The target is YtrA, a helix-turn-helix transcriptional repressor from Planctomycetia.

Target sequence: MLLLGLSPGDDRAIYAQIADRVRFAVAAGAPKPGELVPSVRELARQLVVNPNTVARAYRELQAEGVLEAVRGTGLAVTALAPDRCRSSRRDHVRSRLRAAIAEARASGLDPSEIELILREEWDATNGEPTGSAASREGRR

Its site is a largely helical surface with adjoining loops and strands, and the binder is a 91-residue minibinder.

Starting binder: SNYREFFEGLDADAAIDLIYANALNIYDEVGHLVDEDDFFNALGEVMQAVDGRIDAADEAGDPERIAELGEEAMEMFLEKVAEARERFANQ

A model of the two together, with the target as the first chain:
């Protein structure tokens, strides 16, 4: 199901975080097309947020064609949702990286310094599959 | 109102979930005719007015009261949405 790290603050920010987590879950294959997402009240309880915030997040996902209404039942994942969510996930990551690079350049780091930091952080995160444990000794 | 029938026999969780589900269906149909913030503010106001009352009726074992409150919530919400649509149309 959905595990969300939510930041307190602006309601728009919270509902955007909820929407992103649903997109990531759909892209990962659970829930599947045709399956219902948790109800507004159920998800709000899990996340300890106002149900209206969940409703707004679900509305955003409807507008994107990720969720669709099922008469009198709730919202189901659409047939196109996995592809849409994968595309959105890639664009989100690209945008985050672009912003980080821009900030680093504004701070006076030259391209070779930025490349070195990226390589070091890539190696340090262990973002690779579980078979890569041996390479952790080199990340320092 | 037609909504009373849909709420018959529901507990509080099911009734509140149905209000939210109906609201999202309504937004899918009319969201381009209303300001988004007005729509969700209206929903929040309605739920703030009724959700505790629905929970209390459930604790009292009163499914007829739950159905009455669900109908009341939908009627209040539709009225607020109609007002929001008029404001949008008069922009």
């Amino acid at each position: 199901m959905l595990l969300l790290g939510l930041s307190p603050g602006d309601d728009r920010a919270i509902y955007a975080q909820i929407a992103d987590r649903v997109r990531f879950a759909v892209a990962a294959g659970a829930p599947k097309p045709g399956e219902l997402v948790p109800s507004v009240r159920e998800l709000a309880r899990q996340l300890v947020v106002n149900p209206n915030t969940v409703a707004r997040a679900y509305r955003e996902l409807q507008a994107e064609g990720v969720l669709e209404a099922v008469r009198g039942t709730g919202l189901a994942v659409t047939a196109l949702a996995p592809d849409r969510c994968r595309s959105s996930r890639r664009d989100h990551v690209r945008s985050r990286l672009r912003a980080a690079i821009a900030e680093a350049r504004a701070s006076g780091l030259d391209p070779s310094e930025i490349e070195l930091i990226l390589r070091e952080e890539w190696d340090a995160t262990n973002g690779e599959p579980t078979g890569s444990a041996a390479s952790r000794e080199g990340r320092r | 109102s037609n909504y009373r029938e849909f709420f018959e026999g529901l507990d509080a969780d099911a009734a509140i979930d149905l209000i939210y589900a109906n609201a999202l269906n309504i937004y899918d149909e009319v969201g381009h005719l209303v300001d988004e913030d007005d729509f969700f503010n209206a929903l929040g106001e309605v739920m703030q007015a009724v959700d505790g009352r629905i929970d209390a009726a459930d604790e009292a074992g009163d499914p007829e009261r739950i159905a009455e409150l669900g109908e009341e919530a939908m009627e209040m919400f539709l009225e607020k949405v109609a007002e929001a649509r008029e404001r949008f149309a008069n922009q």

The binder's second helix initially lies against target Ser39, Val40, Arg41, Pro51, Ala55 and Arg59, while its third also reaches target Asn52 and Arg56. All structures and outcomes here are computed, and none is measured. Each mutant is made from, and compared with, the incumbent, meaning the best binder so far.

The first mutant, Asp28Gln, neutralizes a second-helix residue that grazes target Gln62. Predicted binding is about unchanged, so the starting design stays. The glutamine has no steady target partner, suggesting that charge matters little here.

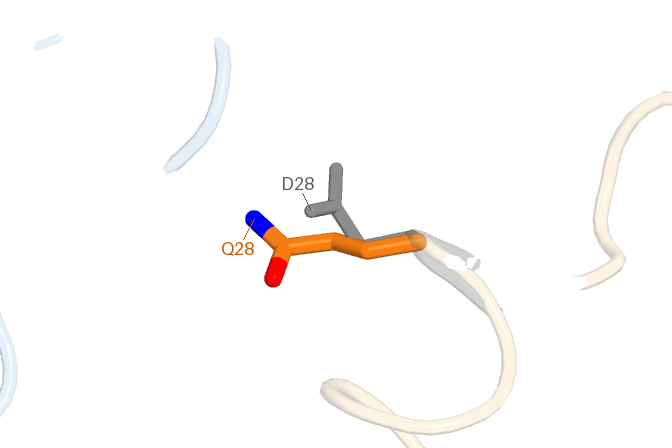
Asp28Gln is overlaid on the new pose, with the old side chain gray and the new orange; target residues, blue in close-ups, are too distant to appear. Each close-up shows one of several predicted models, with close polar atoms joined by dashes; some don't hold up in repeat predictions, and the text doesn't count them.

Asp17Gly + Asp55Leu replaces a second-helix aspartate that hydrogen-bonds to target Ser39 and a third-helix aspartate that forms a salt bridge with target Arg41. The mutant is inferior by the score. It has no reliable placement on the target, and losing either polar contact could be responsible.

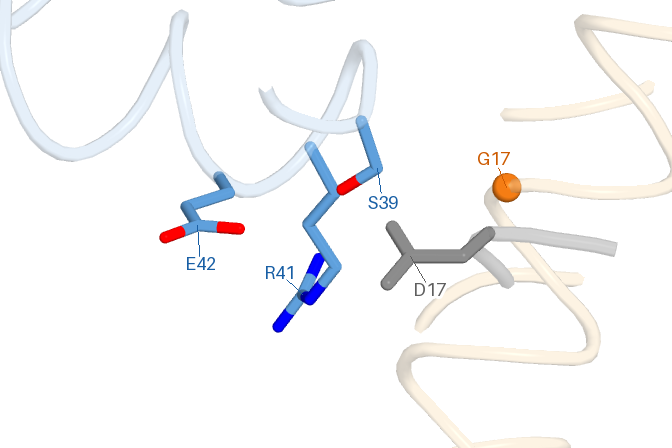
Asp17Gly is shown with target Ser39, Arg41 and Glu42.

In Ala12Gln + Asp13Tyr, both on the second helix, the outgoing alanine brushes target Arg41 and the aspartate pairs with target Arg41 and Arg45. A weaker binder is expected. Its docking is uncertain, plausibly because tyrosine cannot replace the negative charge, though the glutamine may contribute.

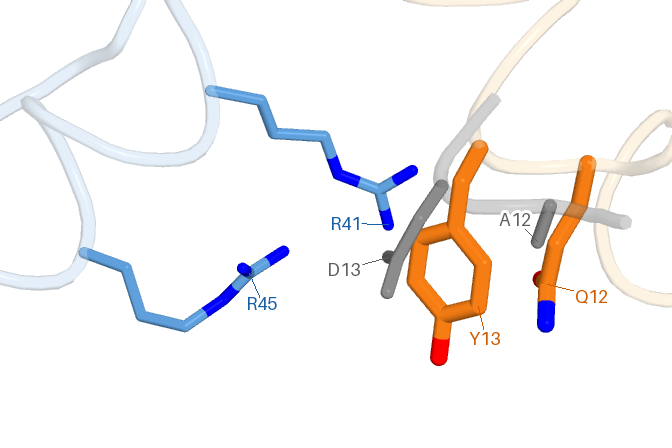
Ala12Gln + Asp13Tyr appears beside target Arg41 and Arg45.

Ala12Ile + Phe40Trp changes that alanine along with a third-helix phenylalanine, which rests against target Ala55, Arg56 and Arg59 and makes a backbone hydrogen bond to target Asn52. The pair is predicted to impair binding. No dependable bound arrangement emerges, and either larger side chain might crowd the interface.

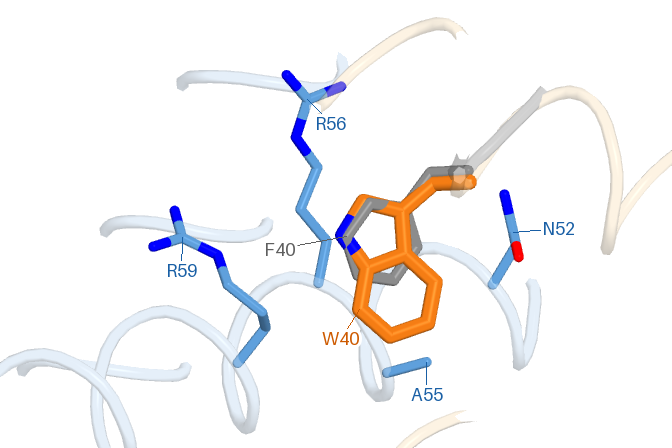
Phe40Trp is overlaid on the earlier pose with target Asn52, Ala55, Arg56 and Arg59.

Tyr20Leu + Glu36Lys removes a second-helix ring covering target Val40, Pro51 and Ala55, and reverses a third-helix charge paired with target Arg56. By the model, this mutant is less likely to bind. Its position is unresolved, with reduced nonpolar coverage and charge repulsion both possible causes.

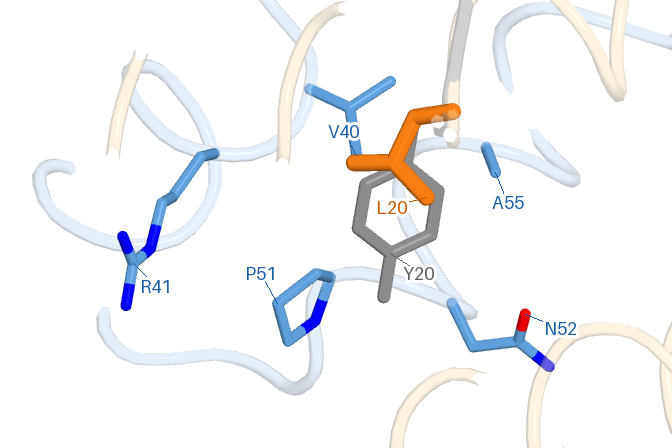
Tyr20Leu is overlaid on the earlier pose with target Val40, Arg41, Pro51, Asn52 and Ala55.

Tyr20His changes only the ring over that nonpolar patch. It is inferior by the score. The new contacts cannot be trusted, but the smaller, more polar histidine probably covers the patch less well.

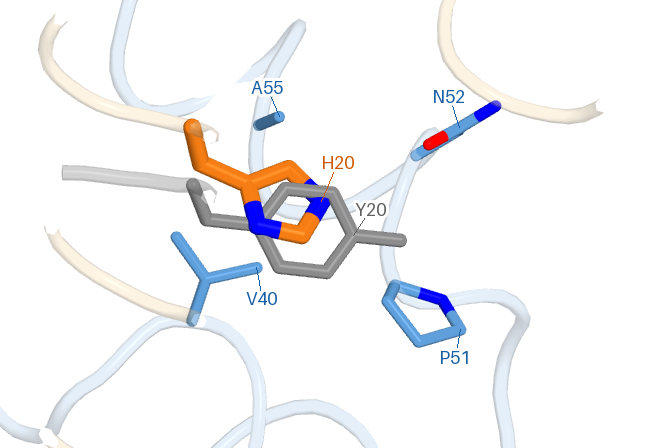
Tyr20His is drawn with target Val40, Pro51, Asn52 and Ala55.

Asp17Glu + Asp28Gln lengthens the acid bonded to target Ser39 and neutralizes the one near target Gln62. The mutant is expected to be a stronger binder and becomes the incumbent. Binder Glu17 lies against target Ser39 and Val40 and hydrogen-bonds to the latter's backbone, while binder Gln28 only skims the target. Since Asp28Gln alone was neutral, the glutamate's extra reach is the likelier explanation.

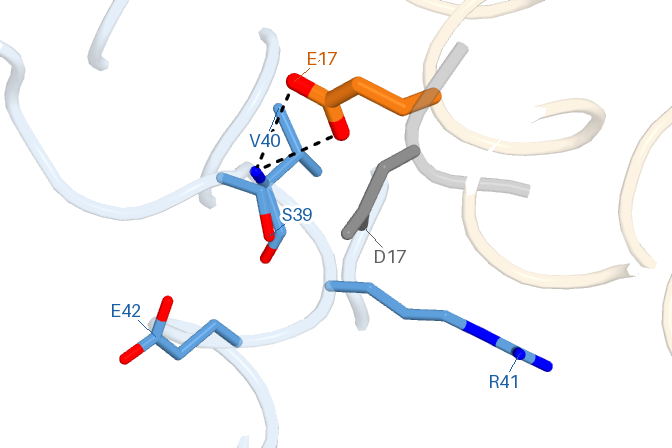
Asp17Glu appears with target Ser39, Val40, Arg41 and Glu42.

Glu36Gln + Asp55Ala removes two third-helix charges, the first now paired with target Arg56 and Arg59, the second with target Arg41. The model finds binding far less likely. It cannot place the binder with confidence, perhaps because salt bridges are removed at two widely spaced points on the helix.

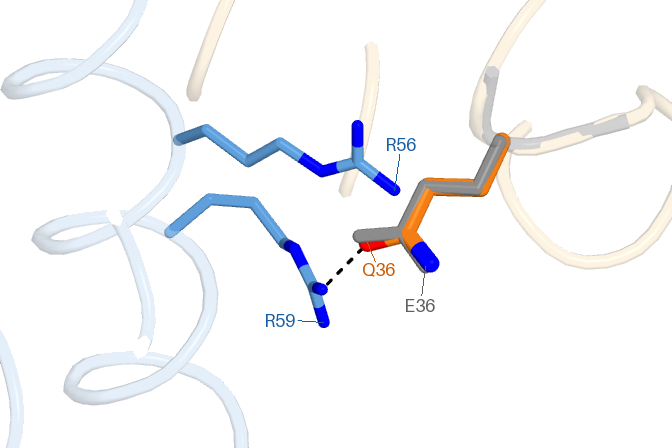
Glu36Gln is shown with target Arg56 and Arg59.

Leu24Glu + Gln28Ile alters a second-helix leucine lying against target Arg59 and the glutamine near target Gln62. A much weaker binder is expected. The complex is poorly defined; burying a charge in the leucine's place may be costly, although the substitutions are not separated.

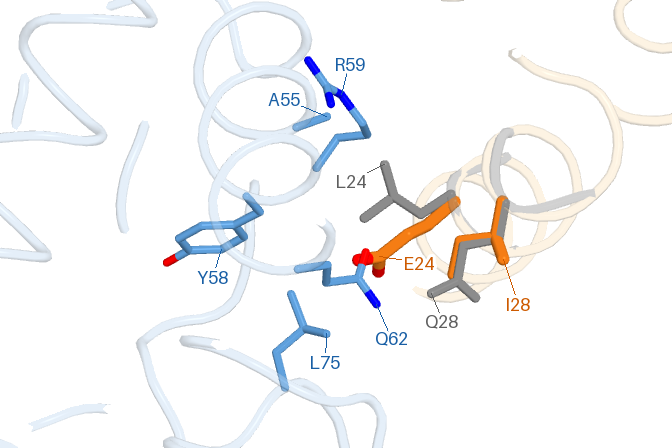
Leu24Glu + Gln28Ile is overlaid on the earlier pose with target Ala55, Tyr58, Arg59, Gln62 and Leu75.

Leu24Met + Phe40Gln exchanges two hydrophobic residues that both touch target Arg59. This is predicted to impair binding. No convincing placement results, which could reflect the missing aromatic surface, methionine's flexibility, or both.

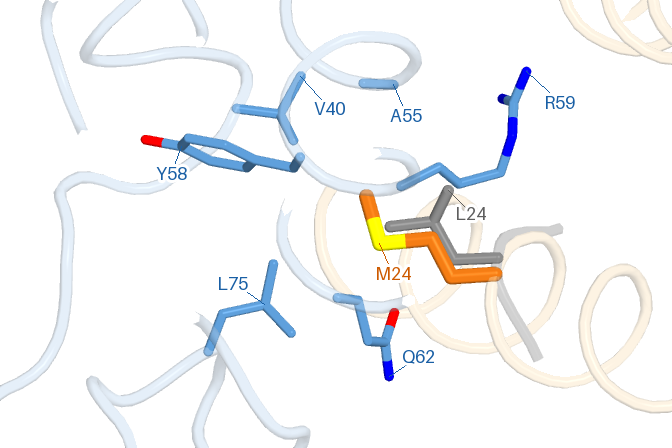
Leu24Met is drawn among target Val40, Ala55, Tyr58, Arg59, Gln62 and Leu75.

Tyr27Phe + Glu36Gln takes the hydroxyl from a second-helix ring resting on target Arg59 and the charge from the acid bridging target Arg56 and Arg59. By the score, it is far inferior. Its docking is unreliable, and suspicion falls on Glu36Gln, now shared by two large setbacks but never tested alone.

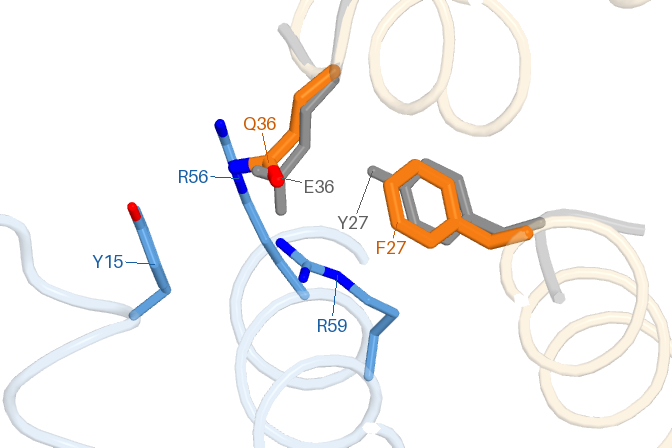
Tyr27Phe + Glu36Gln appears with target Tyr15, Arg56 and Arg59.

Phe6Glu changes a first-helix residue with no lasting target contact. The mutant is superior by the score and is carried forward. The glutamate makes no steady contact either, so the interface contacts do not explain the gain.

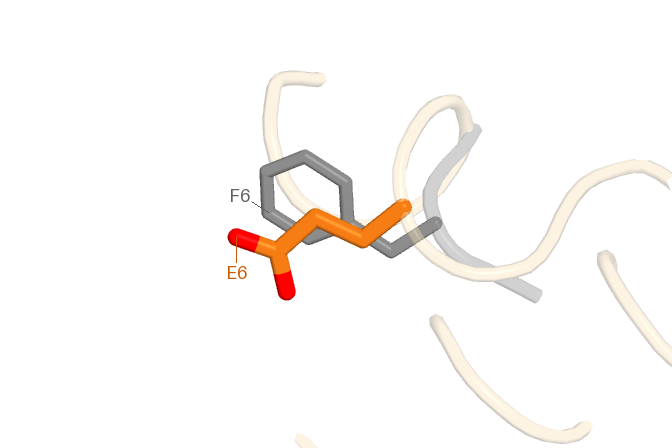
Phe6Glu is shown with no target residue close enough to draw.

Glu36Asp shortens the acid that pairs with target Arg56 and Arg59 by one methylene group. It is predicted to impair binding severely. The aspartate scarcely reaches either arginine and both salt bridges disappear, suggesting that this position needs length as well as charge.

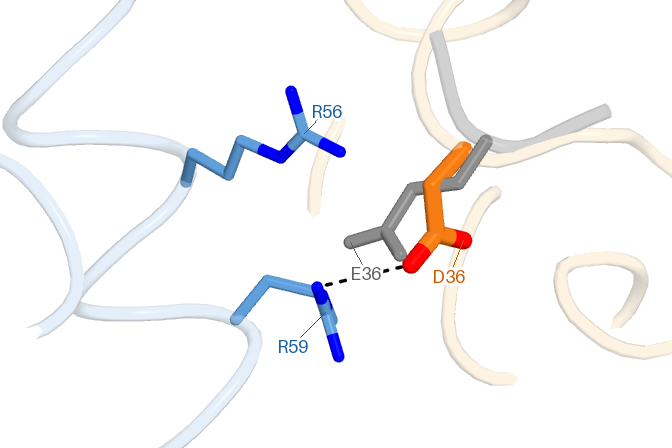
Glu36Asp is drawn beside target Arg56 and Arg59.

Ala21Val + Asp51Glu enlarges a second-helix alanine without a steady target partner and a third-helix aspartate that grazes target Arg41. This mutant is far more likely to bind, by the model, and takes over as incumbent. Binder Val21 settles against target Gly74, while binder Glu51 lies along target Arg41 and forms a salt bridge with it. Binder Asn25 and Gln28 also gain hydrogen bonds to target Gln62, with Gln28 packing against it too. Both substitutions may close gaps, but their shares of the gain are unknown.

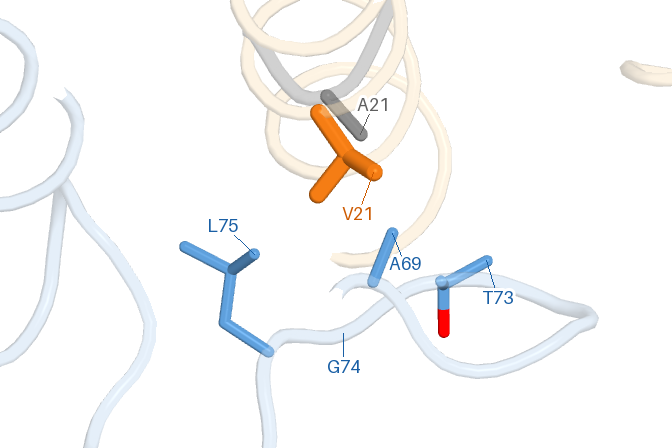
Ala21Val appears with target Ala69, Thr73, Gly74 and Leu75.

Leu10Ile + Leu24Ala changes a loop leucine with no stable target contact and trims the leucine now touching target Tyr58 and Arg59. The result is far inferior by the score. Binder Ile10 remains unengaged, Ala24 keeps only the arginine contact, and binder Gln28 no longer packs against target Gln62. Lost bulk at position 24 is the likely cause, though the loop change could matter.

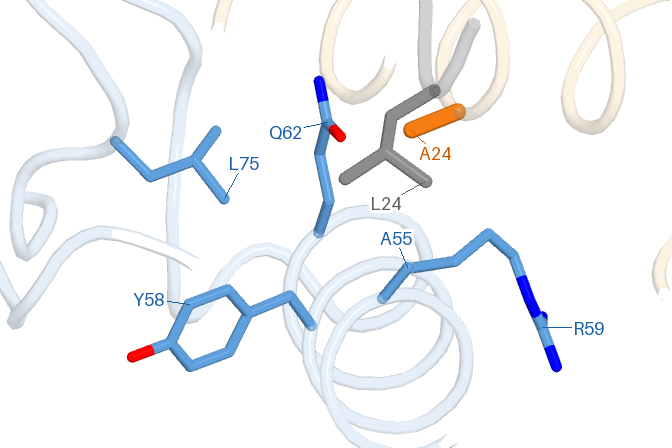
Leu24Ala is shown with target Ala55, Tyr58, Arg59, Gln62 and Leu75.

Ala12Lys puts a positive charge where alanine lightly touches target Arg41. The score is about level, and the incumbent stays. The lysine sits near that like-charged arginine, but may be flexible and exposed enough to limit repulsion.

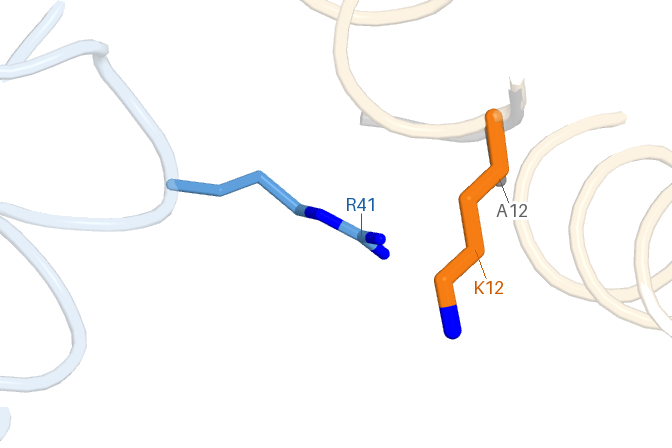
Ala12Lys is drawn with target Arg41.

Ala14Glu adds an acid at a second-helix position lacking steady target contact. Expected binding is essentially the same, and the substitution is not kept. The glutamate finds no partner, which probably explains its lack of effect.

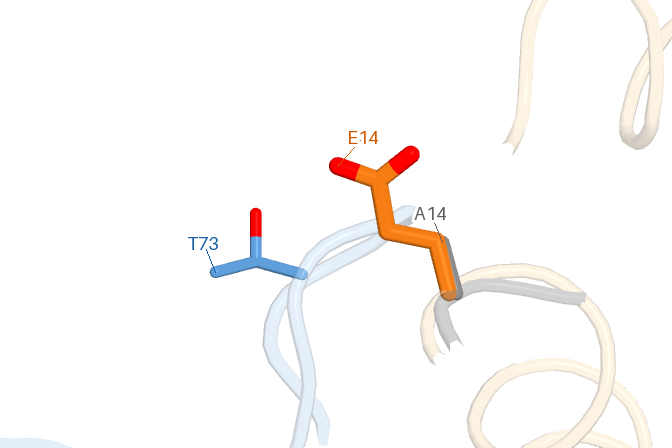
Ala14Glu appears with target Thr73.

Glu51Arg reverses the charge of a residue salt-bridged to target Arg41. The mutant is expected to be a far weaker binder. Its bound position is uncertain, consistent with an attractive pair giving way to two repelling arginines.

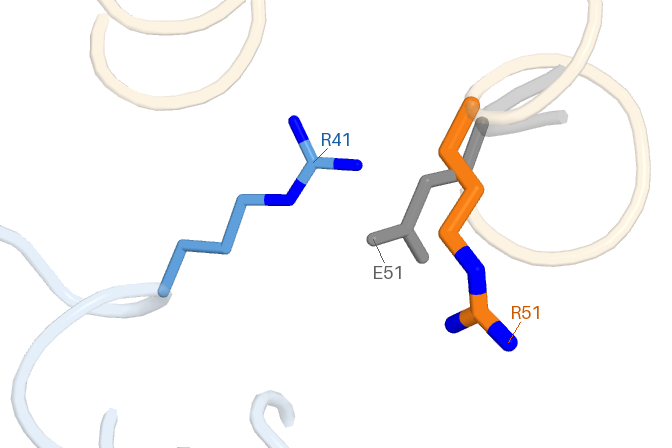
Glu51Arg is shown beside target Arg41.

The best design overall carries Phe6Glu + Asp17Glu + Ala21Val + Asp28Gln + Asp51Glu. It is far superior to the start by the score, and its interface is predicted with confidence.

Final binder: SNYREEFEGLDADAAIELIYVNALNIYQEVGHLVDEDDFFNALGEVMQAVEGRIDAADEAGDPERIAELGEEAMEMFLEKVAEARERFANQ

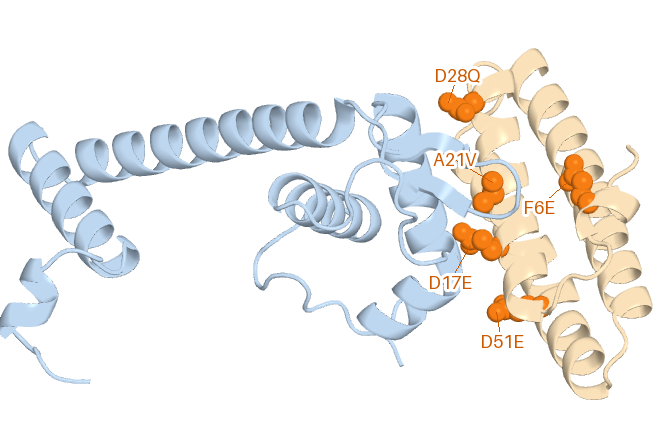
The final complex shows the target in pale blue and the binder in pale orange, with side chains that differ from the start as orange spheres.

Against this target, the predictions favor a hydrophobic center flanked by acids that reach the target's arginines. In the center, binder Tyr20 covers target Val40, Pro51 and Ala55, binder Val21 meets target Gly74, and binder Leu24, Tyr27 and Phe40 gather around target Arg59. On one flank, binder Asp13, Glu51 and Asp55 pair with target Arg41. On the other, binder Glu36 and Asp37 pair with target Arg56, and Glu36 also reaches target Arg59. Glutamate is favored over aspartate at binder position 36, probably at 17, where it meets the target backbone, and possibly at 51. Amides at binder positions 25 and 28 supply hydrogen bonds to target Gln62.

The predictions argue against shortening binder Glu36, reversing the charge of Glu51, or replacing Tyr20 with histidine. Less directly, the double mutants warn against removing interface acids, shrinking or charging binder Leu24, and replacing Phe40.